Designing a nanobody against the CPZ-55 prophage protein

The target is the CPZ-55 prophage protein from Escherichia.

Target sequence: MLALRVVFGIARTVAERVSDLKHSPLSEQPLKRQMLRLWAEYSLGTINRLIAGKLKDGSSLHECSPDEKEFVKRLKLIRADIHSQLASVGCDLED

Starting nanobody, numbered sequentially along its chain: QVQLQQSGGGLVQAGGSLRLSCAASGRFFRIFNMGWFRQAPGKEREFVGGISAFPGGTTYADSVRGRFTISRDDAKATVYLQMNSLKPEDTAVYYCATNPNSLDLRYEEDYFIWGQGTQVTVSS

The predicted pose of the binder on its target:
């Protein structure tokens, strides 16, 4: 439940923040770009920890059921989408 | 990894004041919405107030509005809860928590990293 809410929040927020940056006045774009990079670094770190099964709230993904394997697959797709979205606005980050 | 360290609790007389602090580790504090929750013995944890990452707007539960103030210091990576005009019913364990993704600061389920809690006791 909690991990799914995190994943959906990340996916929605990527699209919203990238769109907001693209439609922002030029004077606001440098700060919004800086904040987008910080948010992306945090979110990619969270995704990587969820994939590794080390969720802080005590959730465990290291004992993977079929549903958990599908969840990890979804996380990897969201990770790839984050990188693609960042590239579209010149905010590339390493995995 | 982000960790939250709380301080500032204690025992205080009704009508008094306390300031709680919640310090975040790491370099991501600027993106965090921060929330304060409290839990009295035998009761469910309830929202007290929150502050957004930017522009820094605040929201309060009706029970504390006008008495409690939330502020943040991005340079110190710390959020504060100033509690004035304290009442015995404010007695609880107070928790700070982070919410980097949610649009609504009130929903406990959207907070993923929690401080250890600090006891506030208000005597009559």
């Amino acid at each position: 439940m909690l991990a799914l809410r995190v994943v959906f929040g990340i996916a929605r927020t990527v699209a919203e923040r990238v769109s907001d940056l693209k439609h922002s006045p030029l004077s606001e774009q440098p700060l919004k770009r800086q904040m987008l990079r910080l948010w992306a670094e945090y979110s990619l770190g969270t995704i990587n920890r969820l994939i590794a099964g080390k969720l802080k709230d005590g959730s465990s993904l290291h004992e993977c059921s079929p549903d958990e394997k599908e969840f990890v697959k979804r996380l990897k797709l969201i990770r790839a989408d984050i990188h693609s979205q960042l590239a579209s606005v010149g905010c590339d980050l390493e995995d | 990894q982000v960790q939250l360290q709380q301080s500032g609790g204690g025992l205080v007389q009704a009508g008094g004041s306390l300031r709680l602090s919640c310090a975040a580790s790491g370099r991501f504090f600027r993106i965090f919405n921060m929330g304060w929750f409290r839990q009295a013995p035998g009761k469910e944890r309830e929202f007290v107030g929150g502050i957004s990452a930017f522009p820094g707007g605040t929201t309060y539960a009706d029970s504390v509005r006008g008495r409690f103030t939330i502020s943040r210091d991005d340079a110190k990576a710390t959020v504060y809860l100033q509690m004035n005009s304290l009442k015995p019913e404010d007695t609880a364990v107070y928790y700070c928590a982070t919410n980097p993704n949610s649009l609504d600061l009130r929903y406990e389920e959207d907070y993923f990293i929690w401080g250890q809690g600090t006891q506030v006791t208000v005597s009559s």

All structures and binding outcomes here are computational estimates, and none has been measured.

1. The binder's Pro100, in CDR3, rests against target Tyr42. Is binding tighter or looser after Pro100 to Asn? Prediction: Looser. The variant cannot be placed reliably on the target. Losing proline's rigid, nonpolar ring may unsettle the loop in this setting. The starting design remains the parent, the best design so far, which is replaced only when a variant improves on it.

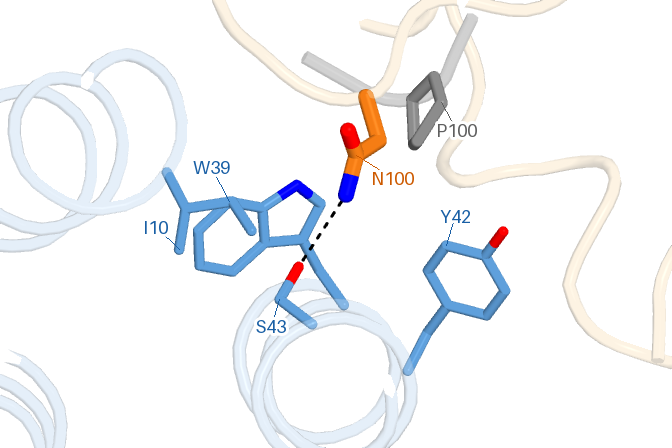
Pro100 to Asn, with the old side chain in gray, the new one in orange, and target Ile10, Trp39, Tyr42 and Ser43 in blue. Throughout, dashed lines are the polar contacts of just the one model drawn; some don't hold up in repeat predictions, and the text doesn't count them.

2. In CDR1, the binder's Phe28 lies against target Leu38, Glu41 and Tyr42. Does the Phe28 to Leu variant gain or lose affinity compared with the parent? Prediction: It loses a great deal of predicted affinity, and no convincing complex emerges. Leucine is still hydrophobic, which suggests that this patch of helix needs the size or flat face of an aromatic ring.

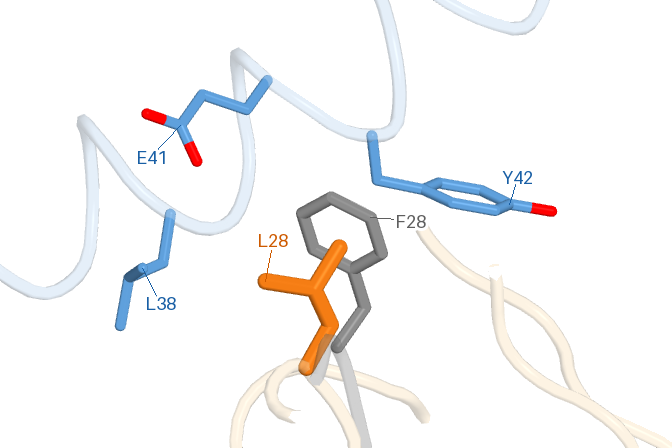
Phe28 to Leu, beside target Leu38, Glu41 and Tyr42.

3. The binder's Asn101, in CDR3, only grazes target Val6, Ile10, Arg12, Thr13 and Trp39. Is binding impaired by Asn101 to Leu? Prediction: No, it is expected to be preserved. Leucine settles against target Gly9 and Ile10, but this nonpolar contact brings no clear advantage here, so the parent stays.

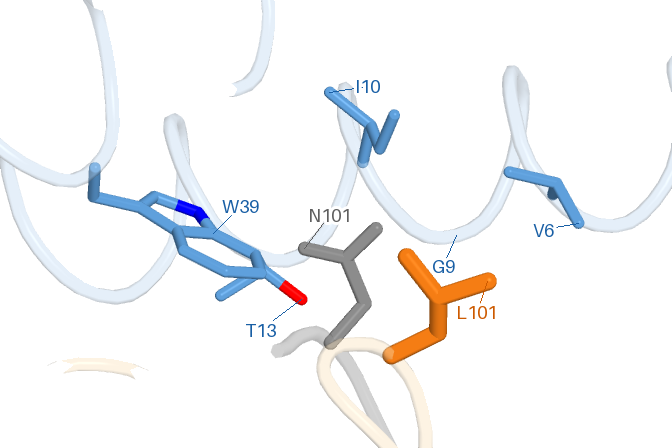
Asn101 to Leu, with target Val6, Gly9, Ile10, Thr13 and Trp39.

4. The binder's Glu109 and Asp110, in CDR3, form salt bridges with target Arg5, while its Phe28 covers target Leu38, Glu41 and Tyr42. Is it worth combining Phe28 to Val, Glu109 to Tyr and Asp110 to Phe? Prediction: Probably not; binding is predicted to fall sharply. The model finds no dependable binding arrangement. Removing the ring at 28 or the acids facing Arg5 could each be costly, and this round cannot separate them.

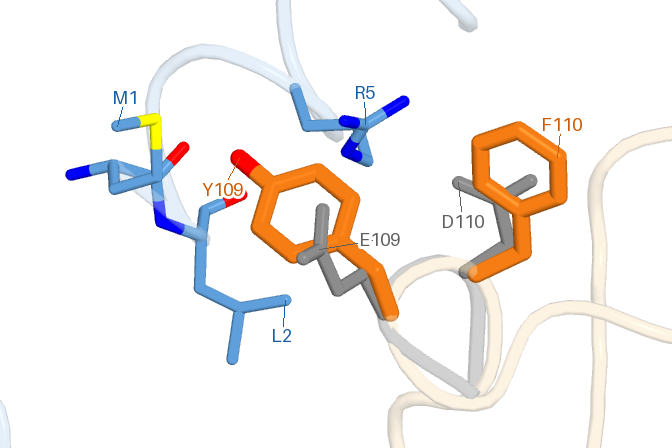
Glu109 to Tyr and Asp110 to Phe, overlaid on the parent's pose near target Met1, Leu2 and Arg5.

5. The parent still has Pro100 against target Tyr42. Would ordering Pro100 to Val give a better binder? Prediction: No, an equivalent one in the model. Valine touches target Trp39 and Tyr42, and its backbone hydrogen-bonds to target Arg17 and Trp39. These contacts may simply offset the loss of proline's rigidity. The substitution is not kept.

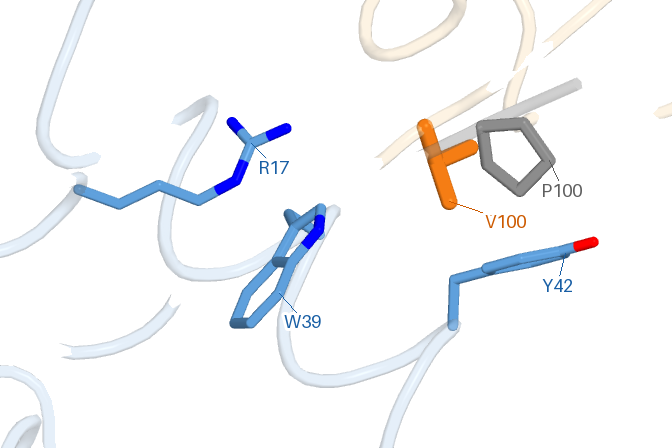
Pro100 to Val, with target Arg17, Trp39 and Tyr42.

6. The binder's Phe28 meets target Leu38, Glu41 and Tyr42, its Asn101 skims the surface around target Ile10, and its Ile113 brushes Tyr42. Is binding tighter or looser after Phe28 to His, Asn101 to Asp and Ile113 to Phe? Prediction: Much looser, with no trustworthy placement on the target. A smaller, more polar ring at 28 or a charge beside nonpolar Ile10 could be responsible, though no substitution is isolated.

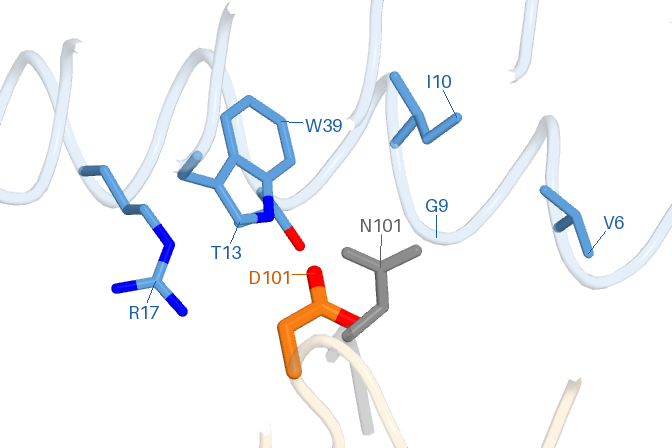
Asn101 to Asp, overlaid on the parent's pose among target Val6, Gly9, Ile10, Thr13, Arg17 and Trp39.

7. The binder's Arg27, in CDR1, forms a salt bridge with target Glu41. Does the Arg27 to Ser variant gain or lose affinity? Prediction: Computed affinity drops steeply, and the bound arrangement becomes uncertain. Serine is short and uncharged, so the likely cause is the missing charge pair with Glu41.

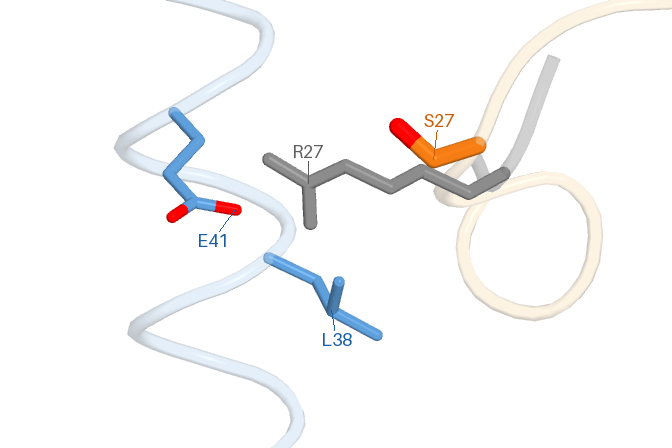
Arg27 to Ser, overlaid on the parent's pose beside target Leu38 and Glu41.

8. The binder's Phe32 and Pro100 both lean on target Tyr42, its Phe112 meets target Val6, and its Ser102 has no lasting partner. Is binding impaired by Phe32 to Leu, Pro100 to Asn, Ser102 to Ala and Phe112 to Gln together? Prediction: Not at all; it is predicted to be enhanced, and this variant becomes the parent. Leu32 and Asn100 keep the contact with Tyr42, while Asn100 also hydrogen-bonds to target Ser43 and, through its backbone, to target Trp39. Ala102 lightly touches target Thr13, and Gln112 only grazes Val6. Elsewhere, the binder's Ile31 reaches target Met35, its Leu103 reaches target Glu16, and its Asn101 hydrogen-bonds to the backbone of Val6. Since Pro100 to Asn is unfavorable alone, its effect seems to depend on its companions, perhaps because they let the loops seat differently.

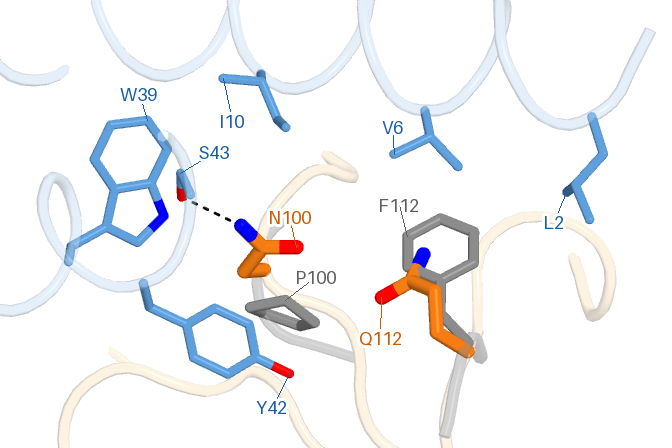
Pro100 to Asn and Phe112 to Gln, with target Leu2, Val6, Ile10, Trp39, Tyr42 and Ser43.

9. The binder's Ile31, in CDR1, nestles among target Met35, Leu38, Trp39 and Tyr42. Is Ile31 to Leu worth making? Prediction: Probably not; a large fall in binding is expected, and no credible complex is found. The two side chains have the same size and similar chemistry, so this hydrophobic site probably discriminates by shape. Leucine branches one carbon farther from the backbone.

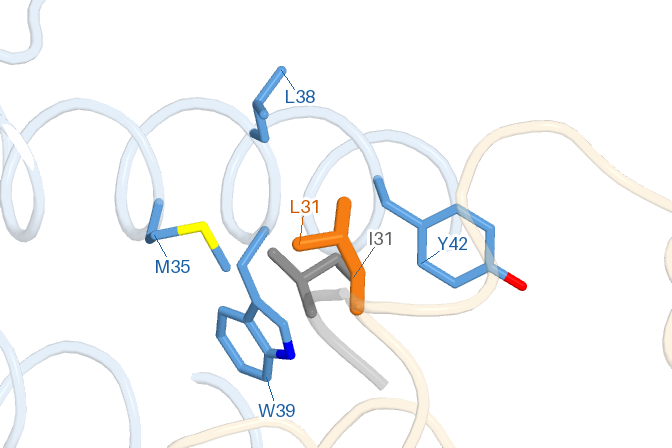
Ile31 to Leu, among target Met35, Leu38, Trp39 and Tyr42.

10. The parent's Ile31 still sits among target Met35, Leu38, Trp39 and Tyr42. Would ordering Ile31 to Val give a better binder? Prediction: Yes, a better one in the model, and it becomes the parent. Valine holds on to Met35, Leu38 and Trp39 while giving up Tyr42. It shares isoleucine's branching at the beta carbon, so it may preserve the useful shape while easing a snug fit.

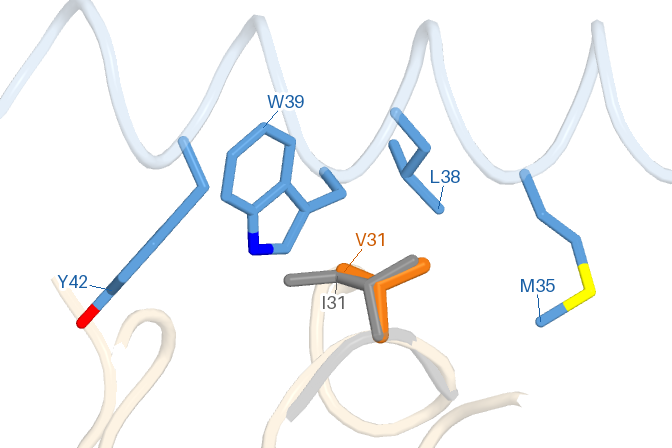
Ile31 to Val, among target Met35, Leu38, Trp39 and Tyr42.

11. The binder's Asn101 now contacts target Val6, Gly9 and Ile10, with hydrogen bonds to the backbone of Val6 and from its own backbone to target Thr13. Is binding tighter or looser after Asn101 to Leu? Prediction: Tighter, and the substitution is carried forward. Leucine covers Gly9 and Ile10, where glycine's lack of a side chain plausibly leaves room for a nonpolar group. The backbone of binder Ala102 now bonds to Thr13. The binder's Arg30 gains target Leu38, its Phe54 trades target Arg17 for target Lys32, and its Gln112 loses contact with Val6. The same substitution is neutral in round 3, so its benefit appears to depend on the intervening changes.

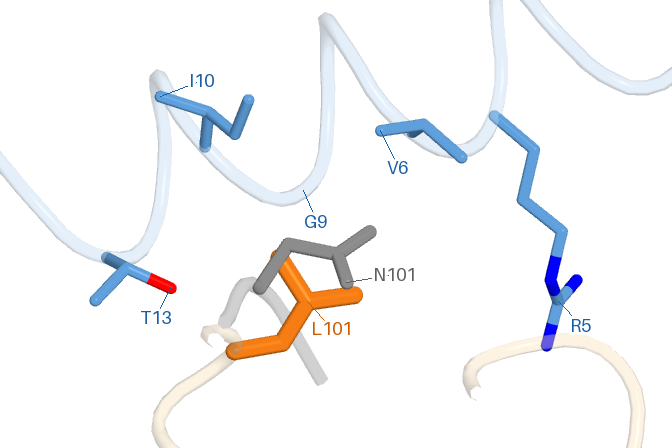
Asn101 to Leu, with target Arg5, Val6, Gly9, Ile10 and Thr13.

12. The binder's Phe28 rests on target Leu38, Glu41 and Tyr42, its Thr98 just reaches Tyr42, and its Leu101 covers target Gly9 and Ile10. Does a variant with Phe28 to Pro, Thr98 to Ser and Leu101 to Met gain or lose affinity? Prediction: It loses much of its computed affinity and has no well-defined position on the target. Losing the aromatic ring could be enough, as round 2 suggests, although the other substitutions may contribute.

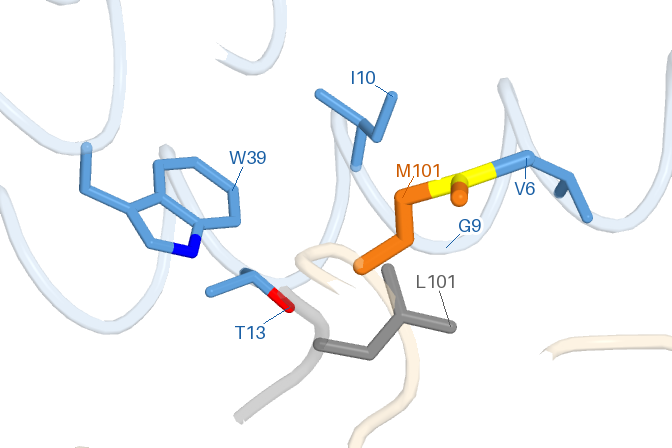
Leu101 to Met, with target Val6, Gly9, Ile10, Thr13 and Trp39.

13. In the parent, Arg30 touches target Leu38, Leu32 touches target Tyr42, Leu101 covers target Gly9 and Ile10, and Glu109 lies along target Arg5 in a salt bridge. Is binding impaired by Arg30 to His, Leu32 to Phe, Leu101 to Met and Glu109 to Gly? Prediction: Yes, modelled binding is severely impaired. No reliable complex is available to inspect, and the damage cannot be assigned to any one of these disturbed contacts.

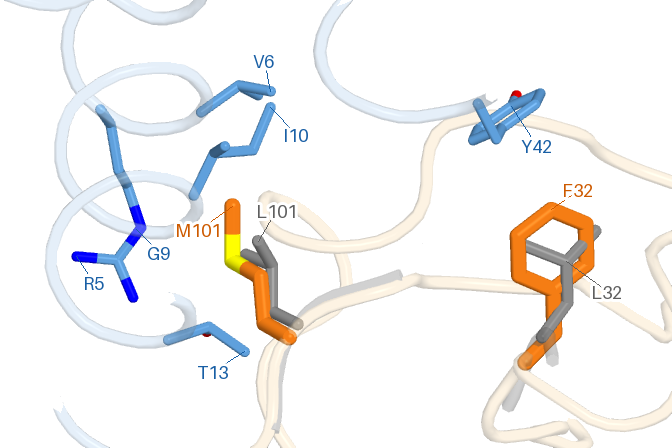
Leu101 to Met and Leu32 to Phe, with target Arg5, Val6, Gly9, Ile10, Thr13 and Tyr42.

14. In CDR3, the binder's Leu103 lies against target Arg12, its Asp110 forms a salt bridge with target Arg5, and its Ile113 brushes target Tyr42. Is it worth combining Leu103 to Gly, Asp110 to Tyr and Ile113 to Val? Prediction: Probably, yes. A gain in binding is predicted, and this variant becomes the parent. Tyr110 hydrogen-bonds to Arg12, Gly103 has no persistent contact, and Val113 remains at the edge of Tyr42. The backbone of binder Ala102 also bonds to Arg12, and binder Gln112 regains target Val6. Some packing is lost, between binder Asn100 and target Trp39 and between binder Glu109 and Arg5, though that salt bridge survives. Removing the leucine may free Arg12 for polar partners, but the credit belongs to the combination.

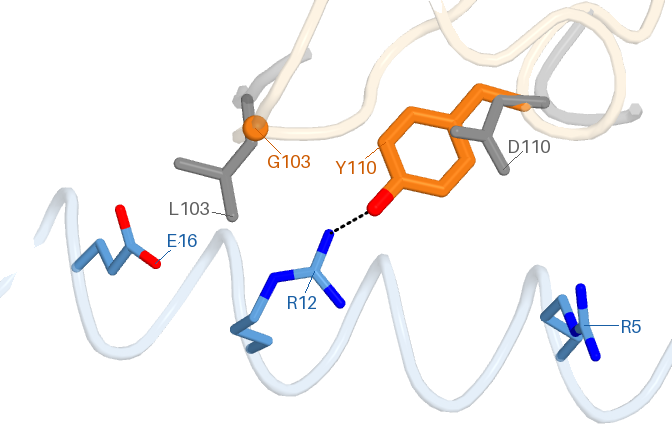
Asp110 to Tyr and Leu103 to Gly, with target Arg5, Arg12 and Glu16.

15. The new parent retains Phe28 against target Leu38, Glu41 and Tyr42. Would ordering Phe28 to Asn give a better binder? Prediction: No, a far worse one is expected. Asparagine hydrogen-bonds to the backbone of Leu38 and still touches Tyr42, but a small polar group apparently cannot replace the broad surface of the ring.

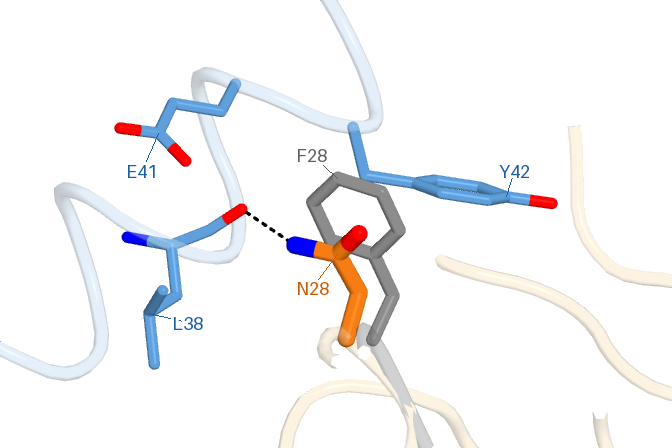
Phe28 to Asn, beside target Leu38, Glu41 and Tyr42.

16. Is binding tighter or looser after Phe28 to Gly, which removes the binder side chain spanning target Leu38, Glu41 and Tyr42? Prediction: Far looser. Glycine makes only a glancing contact with Tyr42, and binder Val31 loses target Met35. The ring may therefore help seat neighboring parts of CDR1 as well.

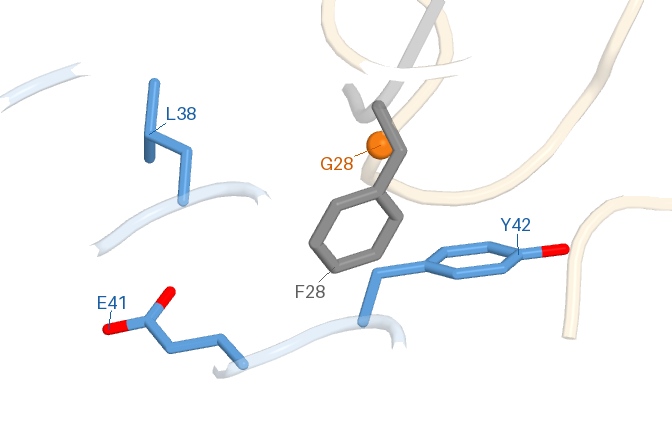
Phe28 to Gly, beside target Leu38, Glu41 and Tyr42.

17. The binder's Phe28 and Leu32 both contact target Tyr42, and its Phe54, in CDR2, lies on target Leu31, Lys32 and Met35. Its Ala102 touches target Thr13 and bonds through its backbone to target Arg12 and Thr13. Does a variant with Phe28 to Arg, Leu32 to Lys, Phe54 to Leu and Ala102 to Leu gain or lose affinity? Prediction: Modelled affinity falls heavily, and no clear binding mode remains. Putting charges into hydrophobic contacts and removing aromatic rings are plausible causes, but their shares are unknown.

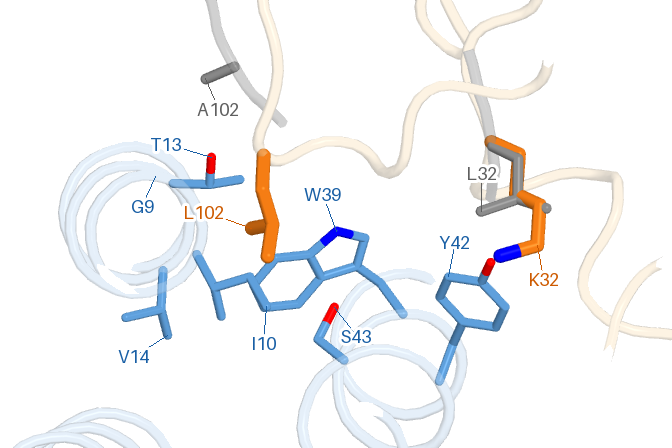
Ala102 to Leu and Leu32 to Lys, overlaid on the parent's pose near target residues including Ile10, Thr13, Trp39 and Tyr42.

18. The binder's Phe28 still spans target Leu38, Glu41 and Tyr42. Is binding impaired by Phe28 to Tyr? Prediction: No, it is predicted to be preserved. Tyrosine keeps those contacts and adds a hydrogen bond to Glu41, while binder Asn100 regains its packing against target Trp39. The ring seems to be what matters, and the extra bond may only repay the cost of displacing water. The parent is unchanged.

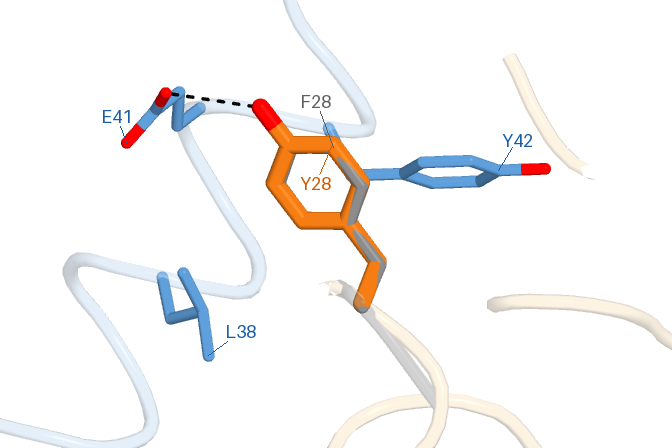
Phe28 to Tyr, beside target Leu38, Glu41 and Tyr42.

19. The binder's Asn100 touches target Tyr42 and hydrogen-bonds to target Ser43 and, by its backbone, to target Trp39. Is Asn100 to Leu worth making? Prediction: Probably not; binding is predicted to fall, so the parent stays. Leucine keeps the Tyr42 contact and the backbone bond and reaches target Ile10, while the backbone of binder Val2 gains a bond to Tyr42. The bond to Ser43 disappears, however, and in this parent it may be worth more than the added nonpolar contact.

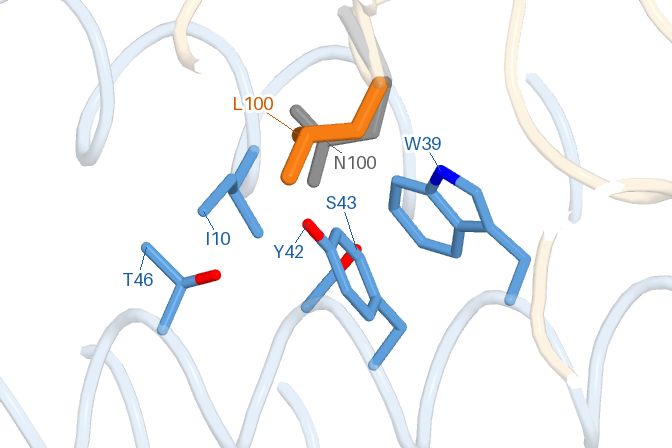
Asn100 to Leu, with target Ile10, Trp39, Tyr42, Ser43 and Thr46.

The best design overall comes from round 14 and is predicted to bind far better than the starting nanobody, with a confidently modelled interface. It carries Ile31 to Val, Phe32 to Leu, Pro100 to Asn, Asn101 to Leu, Ser102 to Ala, Leu103 to Gly, Asp110 to Tyr, Phe112 to Gln and Ile113 to Val.

Final sequence: QVQLQQSGGGLVQAGGSLRLSCAASGRFFRVLNMGWFRQAPGKEREFVGGISAFPGGTTYADSVRGRFTISRDDAKATVYLQMNSLKPEDTAVYYCATNNLAGDLRYEEYYQVWGQGTQVTVSS

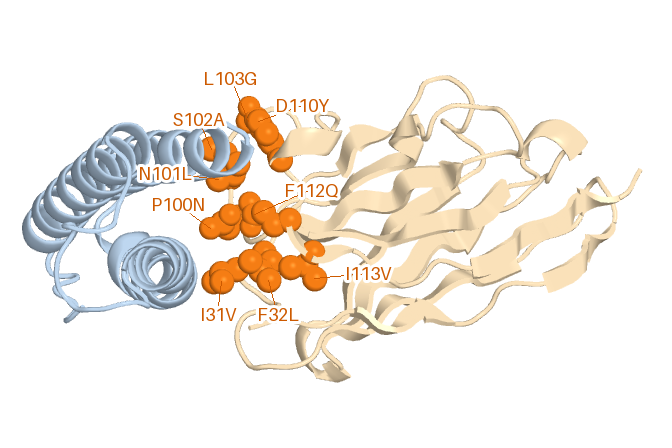
The whole final complex, with the target in pale blue, the binder in pale orange, and side chains that differ from the start as orange spheres.

The predictions favor a binder whose CDR1 fits closely against the target's helical surface from Met35 to Tyr42. The clearest preferences are arginine at 27 to pair with target Glu41, phenylalanine or tyrosine at 28, and a beta-branched hydrophobic residue at 31, preferably valine. The binder's Arg30, Leu32 and Phe54 extend this contact, although none is tested alone.

In CDR3, the predictions favor asparagine at 100 to reach target Ser43 and leucine at 101 over target Gly9 and Ile10, each only in the company of other substitutions. The best model also has small residues at 102 and 103, Tyr110 bonded to target Arg12, and Glu109 paired with target Arg5, features supported only as a group. The changes to avoid are removing the charge at 27, replacing the ring at 28 with a nonaromatic residue, and placing leucine at 31 or 100.